# Fitting a nanobody to a helical face of a nucleotidyltransferase

A surface that mixes oily and charged side chains poses two chemical problems at once. A binder has to cover the nonpolar groups closely enough to displace water, while leaving each nearby charge either solvated or paired. The largely helical site considered here, on a nucleotidyltransferase from Roseofilum, was a surface of this kind, and the binder was a nanobody (VHH).

Target sequence: MSSILAHRETIKTYGVRSFGVFGSFQRGEADDESDVDVFVVFEPEQKTFRNFMDLCFFLEDLFGRRINLVTPESLSPHFGNQILQEVEYVCLT

Starting nanobody sequence: EVQLVESGGGLVQAGGSLRLSCAASGSISSSNVMGWYRQAPGKQRVVVASIDSGGSTDYSNSVKGRFTISRDNAKNTVYLQMNSLKPEDTAVYYCWLAVGFSNLYWGQGTQVTVSS

Folding the sequences together gives this model.
Amino acid sequence: MSSILAHRETIKTYGVRSFGVFGSFQRGEADDESDVDVFVVFEPEQKTFRNFMDLCFFLEDLFGRRINLVTPESLSPHFGNQILQEVEYVCLT
Amino acid sequence: EVQLVESGGGLVQAGGSLRLSCAASGSISSSNVMGWYRQAPGKQRVVVASIDSGGSTDYSNSVKGRFTISRDNAKNTVYLQMNSLKPEDTAVYYCWLAVGFSNLYWGQGTQVTVSS
Repeated sequence: MSSILAHRETIKTYGVRSFGVFGSFQRGEADDESDVDVFVVFEPEQKTFRNFMDLCFFLEDLFGRRINLVTPESLSPHFGNQILQEVEYVCLT
Repeated sequence: EVQLVESGGGLVQAGGSLRLSCAASGSISSSNVMGWYRQAPGKQRVVVASIDSGGSTDYSNSVKGRFTISRDNAKNTVYLQMNSLKPEDTAVYYCWLAVGFSNLYWGQGTQVTVSS
């Protein structure tokens, strides 16, 4: 969490409107093999695969592990509410 | 399951041109985005160009006007025409394919070296 806050201006350069963590990393249960689960909402005009990929690359370098990046479009109607309830958002402002 | 094979890399003098190709095989959704990213030694991976299945393109500012991405949907193949090459373009170039924002695949890369 603190590493994310230290880099919030960089994260915003990828067009990120909202950024949060969930899953085992959010719960403090992650181990050396756990992916980092992140929930991202892009600004509509900056929702591009380039920004998506550059963000994934940046976060992998920052955390030293694989990133599972989820957007609103990738959420299932059945499981999406569960993820949204779990997400711990990071203040980007 | 998607497999990507890059080709066309090599050594070229500054000001020269190269054309990269990447063929995708496997179970590929008809709605996808293909593109290229590169990584120079000790540098971050950066996206170079992308093209969606409808032909819409995006380029990084460092390559606009010099590189052209294109695709052949029938062959599931993406191309990168690289003109006016500079030593700063030296990197391993990776082809990638994305289906949605969570299904990302990439190849093993092809080396491009631009000498002065």

Residues are numbered sequentially along each chain, without an antibody numbering scheme. All structures and changes in binding described here were computed, and none was measured. Each variant was made from the best design so far, called the reference, and compared with it. The first reference was the starting nanobody, which had no reliably modelled position on the target.

## Side chains of CDR1 and CDR3

The substitution V33→T, in CDR1, had a neutral predicted effect. Threonine has about the size and branching of valine, with a hydroxyl in place of one methyl group. In this variant the nanobody's T33 could be placed against target F49, but that contact came with no clear advantage, and the reference kept valine.

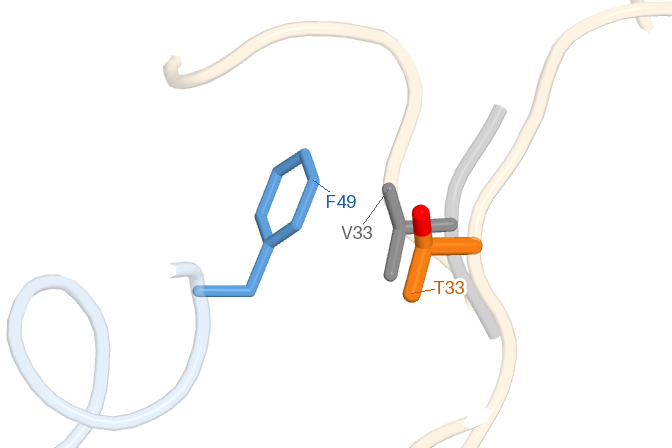
V33→T is shown beside target F49, with the old side chain in gray, the new one in orange and target residues in blue. The close-ups each come from a single predicted structure, whose polar contacts are dashed; the text goes by what most predictions agree on, which may be fewer bonds.

In CDR3, L104→V left predicted binding essentially unchanged. Valine is a carbon shorter than leucine and branches closer to the backbone. Neither side chain could be assigned dependable contacts, and the substitution was not kept.

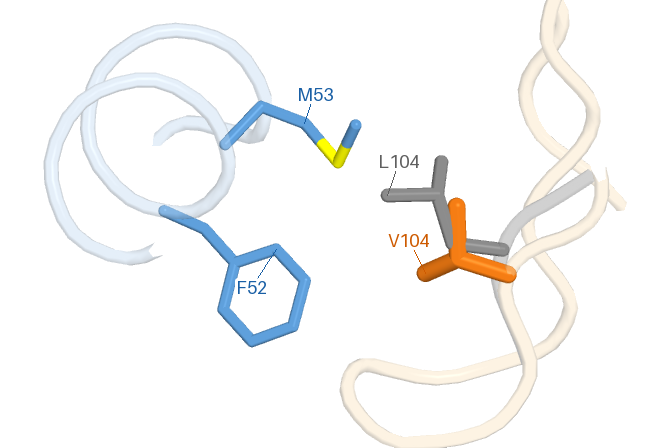
The L104→V substitution is shown with target F52 and M53.

For S102→N, also in CDR3, the predicted effect was again neutral. An amide offers more hydrogen-bonding options than a hydroxyl, but the nanobody's position remained uncertain and no partner for it could be identified.

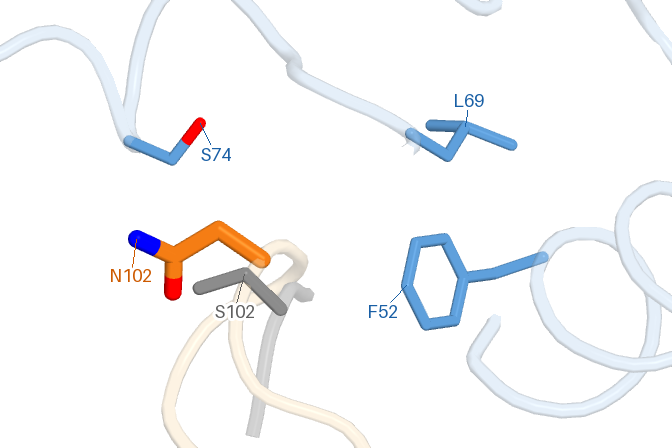
S102→N is drawn with target F52, L69 and S74.

Combining W96→M with L104→Y had a negative predicted effect. The pair replaced one CDR3 ring with a flexible thioether chain and introduced a phenol ring further along the loop. With no trustworthy arrangement of the complex before or after, the loss could not be traced to a contact or assigned to either substitution. Both were discarded.

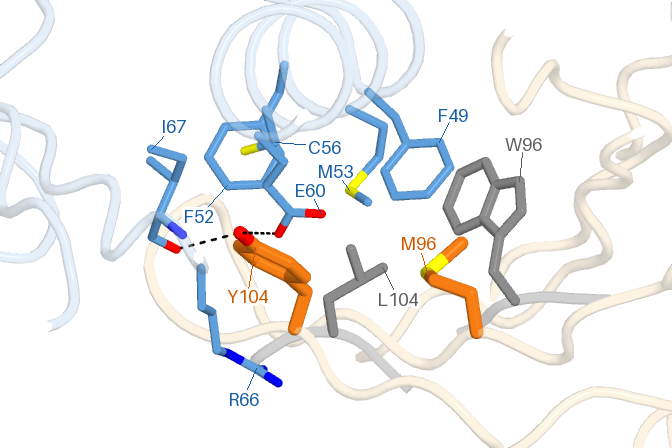
L104→Y and W96→M appear with nearby target residues, including F49, F52 and M53.

The predicted effect of L104→I was negligible. Isoleucine rearranges the atoms of leucine without adding any, and the binding geometry stayed unresolved. Like valine, it showed no benefit from exchanging one aliphatic side chain for another here.

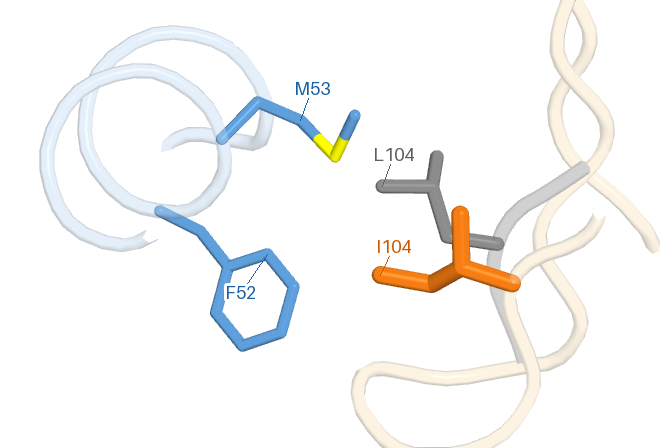
L104→I is shown next to target F52 and M53.

Enlarging a CDR3 ring through F101→W made no appreciable difference to predicted binding. The original phenylalanine had no well-defined contacts, whereas the tryptophan was modelled against target K47, T48, F49, F52 and T71. Those residues offered aromatic and aliphatic surface suited to a broad ring, but a plausible fit did not amount to an improvement, and the reference retained F101.

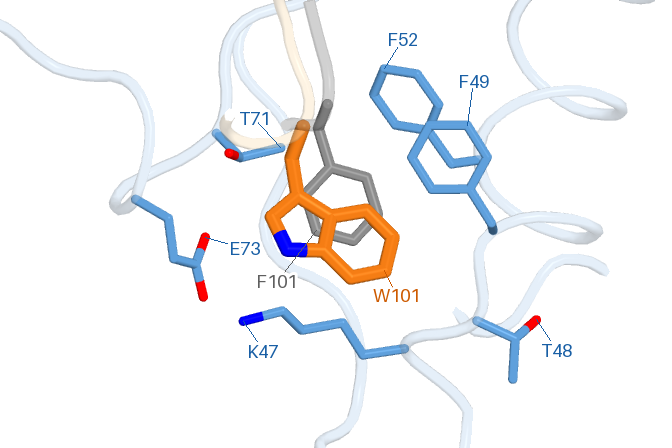
F101→W is shown among target K47, T48, F49, F52, T71 and E73.

S102→M was likewise neutral in its predicted effect. A long nonpolar side chain did no more here than the polar amide had, and the nanobody still lacked a settled orientation. Serine stayed.

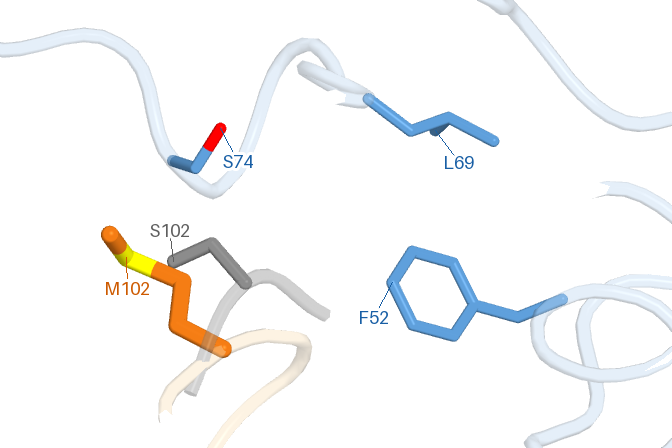
S102→M is drawn with target F52, L69 and S74.

## Aromatic positions in CDR2 and CDR3

A variant carrying Y59→F in CDR2 and F101→Y in CDR3 had no clear predicted effect. One ring lost a hydroxyl and the other gained one, so both positions remained aromatic. No contacts could be established for either, and the pair was not carried forward.

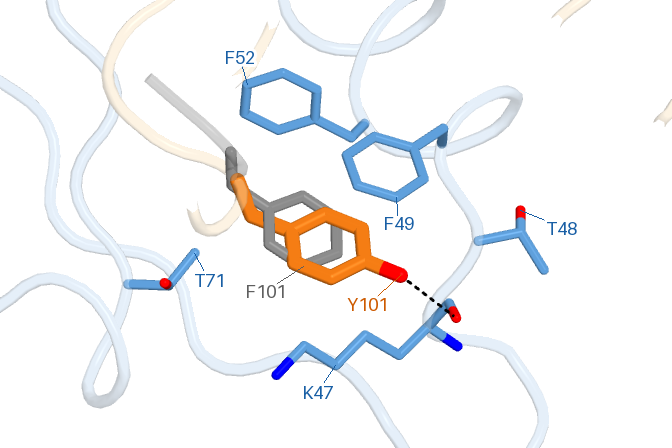
F101→Y is shown with target K47, T48, F49, F52 and T71.

On its own, W96→Q had a negative predicted effect. Glutamine can donate a hydrogen bond, as tryptophan can, but lacks its broad nonpolar face. The modelled complex was too uncertain to show what had been lost, although this single substitution suggested that the bulk or hydrophobicity of W96 mattered.

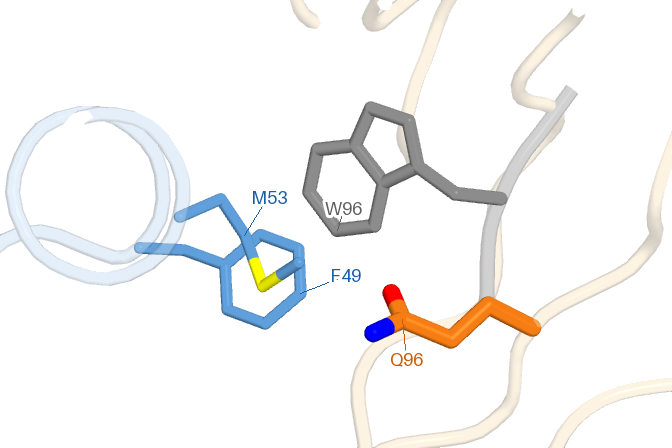
W96→Q appears beside target F49 and M53.

With W96→Y, the predicted effect was neutral. The binding geometry was still undefined, but comparison with glutamine suggested that a flat aromatic ring preserved much of what tryptophan supplied. Tyrosine offered nothing further, so W96 remained.

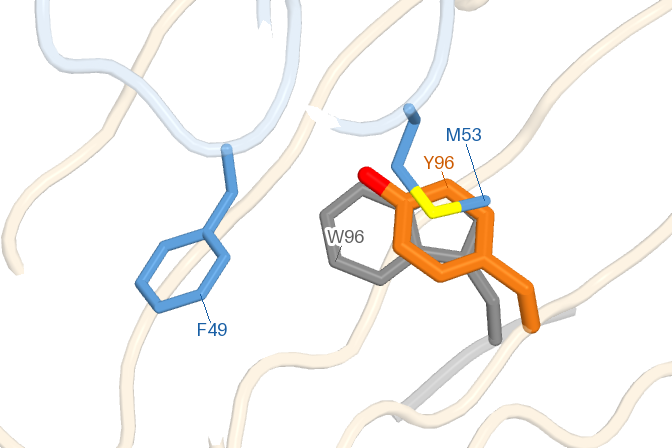
W96→Y appears beside target F49 and M53.

The predicted effect was negative when G100→S was paired with F101→R. Serine restricts the backbone more than glycine does, and arginine puts a positive charge where a nonpolar ring had been. Either could have disturbed CDR3, and there were no dependable contacts to distinguish the two explanations.

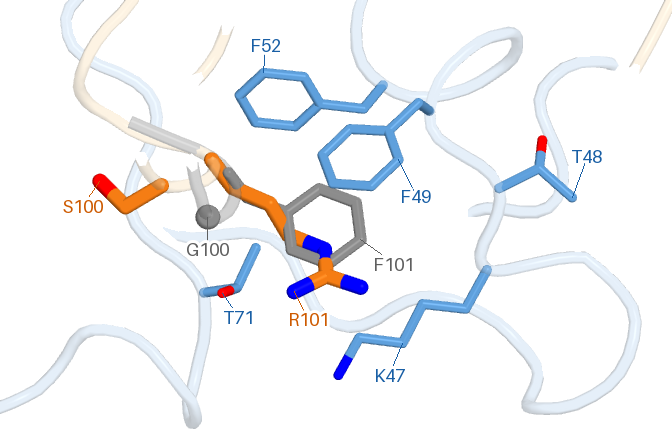
F101→R and G100→S are shown with target K47, T48, F49, F52 and T71.

W96→V together with F101→T also gave a negative predicted effect. Two large rings became short, branched side chains, and the nanobody again had no clear placement. The result was consistent with a need for aromatic surface in CDR3, without showing how much each position contributed. The starting sequence remained the reference.

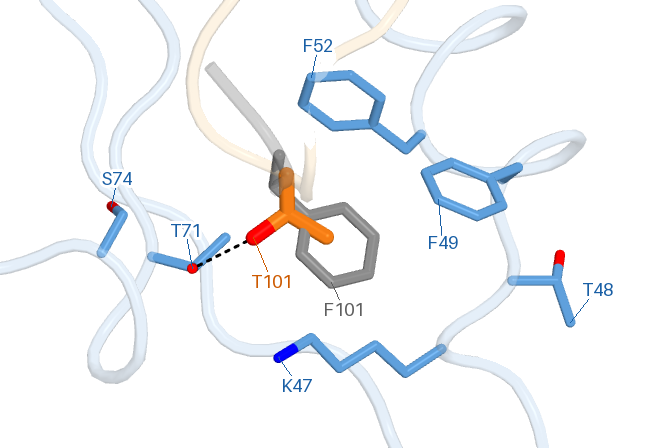
F101→T is drawn with target K47, T48, F49, F52, T71 and S74.

## The loops around target F49 and R50

When V33→T was combined with G100→D, the predicted effect was large and positive, and this variant became the reference. The nanobody now took up a defined position, with T33 resting against target F49 and D100 only grazing the same ring. In that arrangement, the nanobody's A98 also met target F49, its F101 lay against the target stretch from K47 to F52, and its D58 formed a salt bridge with target R50.

Because V33→T alone had been neutral, the aspartate evidently made the difference in this background. It was never tested without T33, however, so the gain may have required both. Its marginal contact did not explain so large an effect. One possibility is that replacing a flexible glycine favored a loop shape that presented the neighboring F101 to the target.

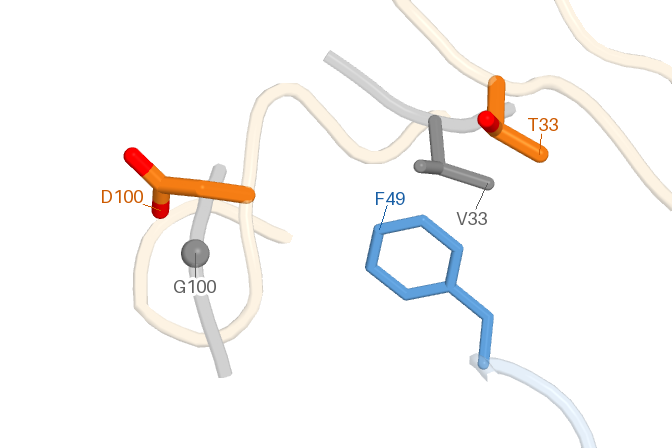
V33→T and G100→D are shown with target F49.

Against this reference, S56→I in CDR2 had a neutral predicted effect. Neither serine nor isoleucine made a persistent contact with the target. A hydrophobic side chain generally helps only where it can be buried, and this one apparently had nothing to cover. It was not kept.

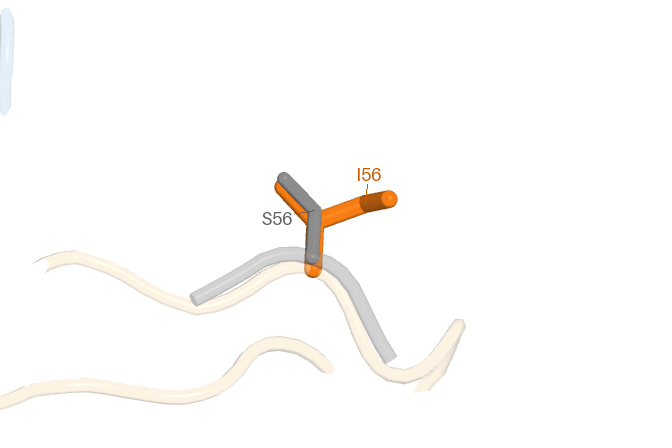
S56→I is shown with no target residue close enough to be drawn.

A98→L with D100→N produced a strongly negative predicted effect. In the reference, the small methyl group of A98 had sat against target F49, with D100 at the edge of that ring. After the substitutions, the nanobody could no longer be placed reliably. Leucine may have crowded a close fit, or the loop may have depended on the aspartate's charge, which asparagine lacks. The variant could not separate these possibilities, and both original residues stayed.

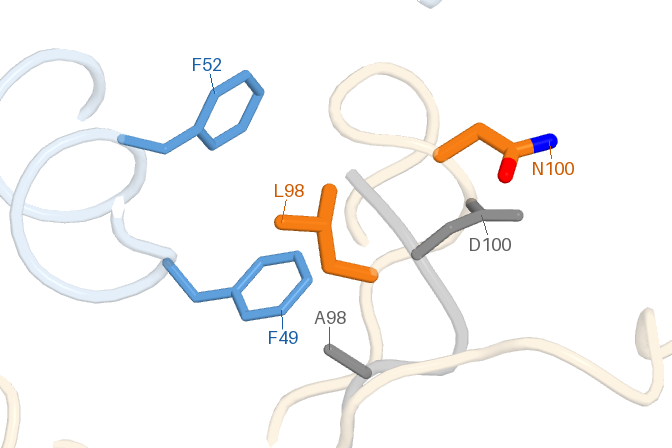
A98→L and D100→N are drawn with target F49 and F52.

For F101→L alone, the predicted effect was also strongly negative. The phenylalanine had lain against target K47, T48, F49 and F52, whereas the leucine variant had no well-defined binding mode. Since leucine is itself hydrophobic, nonpolar character was apparently insufficient. The size and flat face of a ring probably suited the two target phenylalanines better, an inference consistent with the earlier tolerance of tryptophan and tyrosine in the starting background.

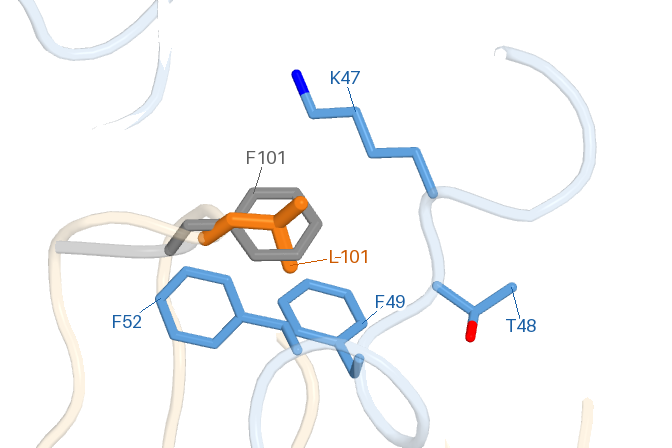
F101→L is shown among target K47, T48, F49 and F52.

The pair D58→Y and F101→I had a large negative predicted effect. Tyrosine removed the CDR2 carboxylate that had paired with target R50, while isoleucine removed the ring that had covered the patch around target F49 and F52. The defined arrangement of the complex was lost as well. Given the leucine result, the substitution at 101 might have been enough to cause this, so the value of the salt bridge remained undetermined. The reference kept D58 and F101.

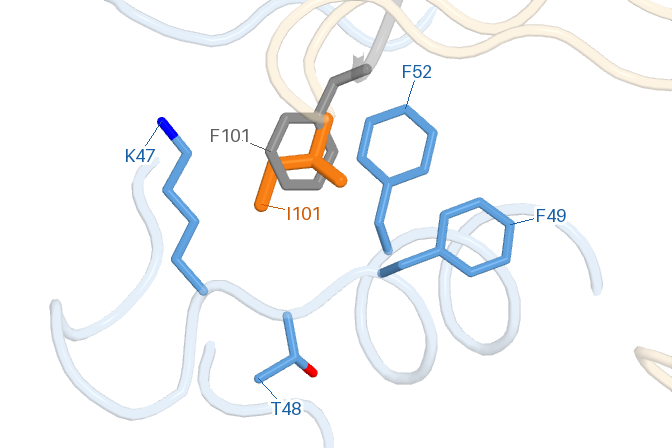
F101→I is shown among target K47, T48, F49 and F52.

## The base of CDR3 and target M53

L104→F had a positive predicted effect, and the variant became the reference, retaining T33 and D100. Leucine had reached only target M53. Phenylalanine kept that contact and extended across target F49 and F52, while the nanobody's framework residue W106 also came to rest against M53.

The larger ring probably filled out a continuous nonpolar patch, since aromatic side chains pack well against both other rings and methionine sulfur. Valine and isoleucine, which had been neutral, offered no such added reach. Tyrosine had appeared in an unfavorable variant, but only alongside W96→M. All three had also been tested before the nanobody had a defined position, which limited the comparison.

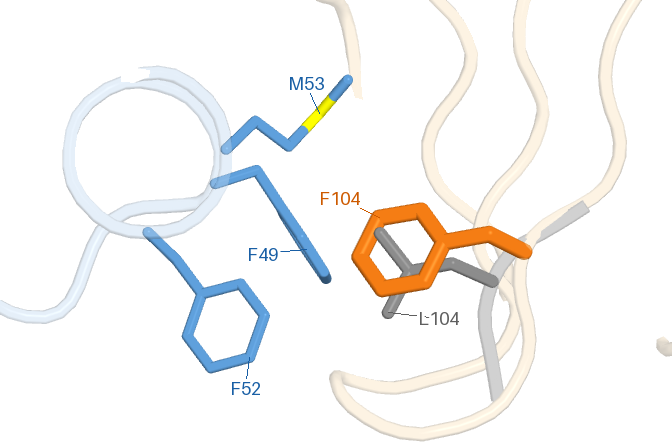
L104→F is shown with target F49, F52 and M53.

The predicted effect of W96→R was strongly negative. In the reference, the tryptophan had covered parts of target F49 and M53, and with arginine the complex no longer had a dependable geometry. Arginine is long and ends in a planar group, but its charge is costly to bury against nonpolar residues. Together with the loss for glutamine and the neutral result for tyrosine, this suggested a preference for an uncharged aromatic side chain. W96 was retained.

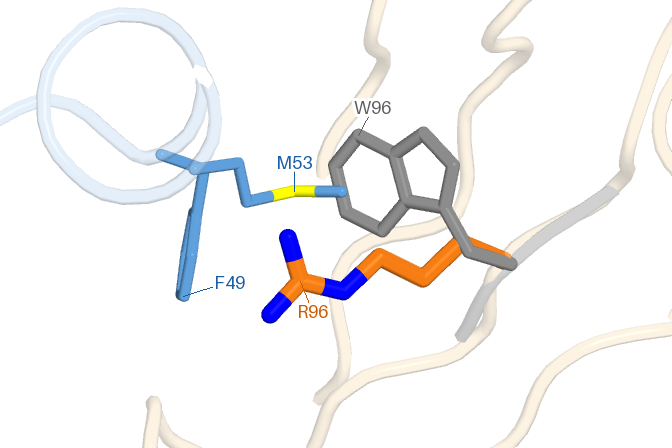
W96→R is shown with target F49 and M53, with the variant laid onto the earlier design's pose.

## The assembled interface

The best design carried V33→T, G100→D and L104→F. Its predicted binding was far better than that of the starting nanobody, although the modelled interface was only moderately certain.

Final nanobody sequence: EVQLVESGGGLVQAGGSLRLSCAASGSISSSNTMGWYRQAPGKQRVVVASIDSGGSTDYSNSVKGRFTISRDNAKNTVYLQMNSLKPEDTAVYYCWLAVDFSNFYWGQGTQVTVSS

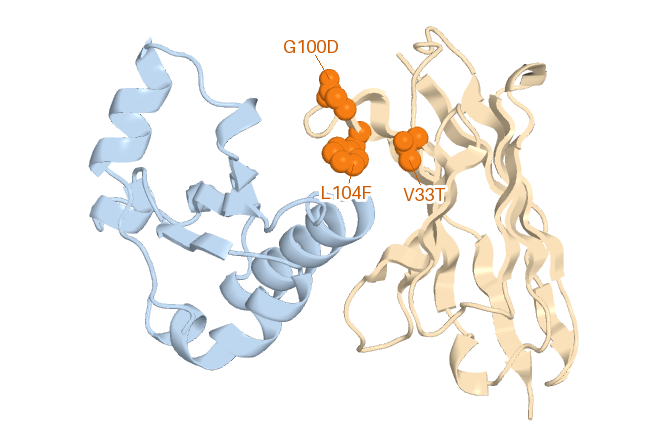
The whole final complex is shown with the target in pale blue, the nanobody in pale orange and the side chains that differ from the start as orange spheres.

The core of the site consisted of target F49, F52 and M53, covered by the nanobody's T33, W96, A98, F101, F104 and W106. Beside this core, the nanobody's D58 paired with target R50, and its framework extended the interface. Framework Y37 and R45 lay against target F57, and R45 also formed salt bridges with target E60 and D61. Framework Q44 hydrogen-bonded to target Y14 and touched F58, while framework V47 met target R50, M53 and D54, with a backbone hydrogen bond to the last. None of these framework positions was varied, so their importance rested on the model alone.

For this target, the predictions favored aromatic side chains at nanobody positions 96, 101 and 104, specifically tryptophan, phenylalanine and phenylalanine, set against the nonpolar core. They favored T33 and D100 as a pair and, less conclusively, keeping a small residue at 98 and an acidic one at 58 opposite target R50. Added hydrophobic bulk at 56 or 102 brought no predicted benefit. The substitutions to avoid were those that put a nonaromatic polar or charged side chain at 96, or replaced the ring at 101, even with a hydrophobic aliphatic chain.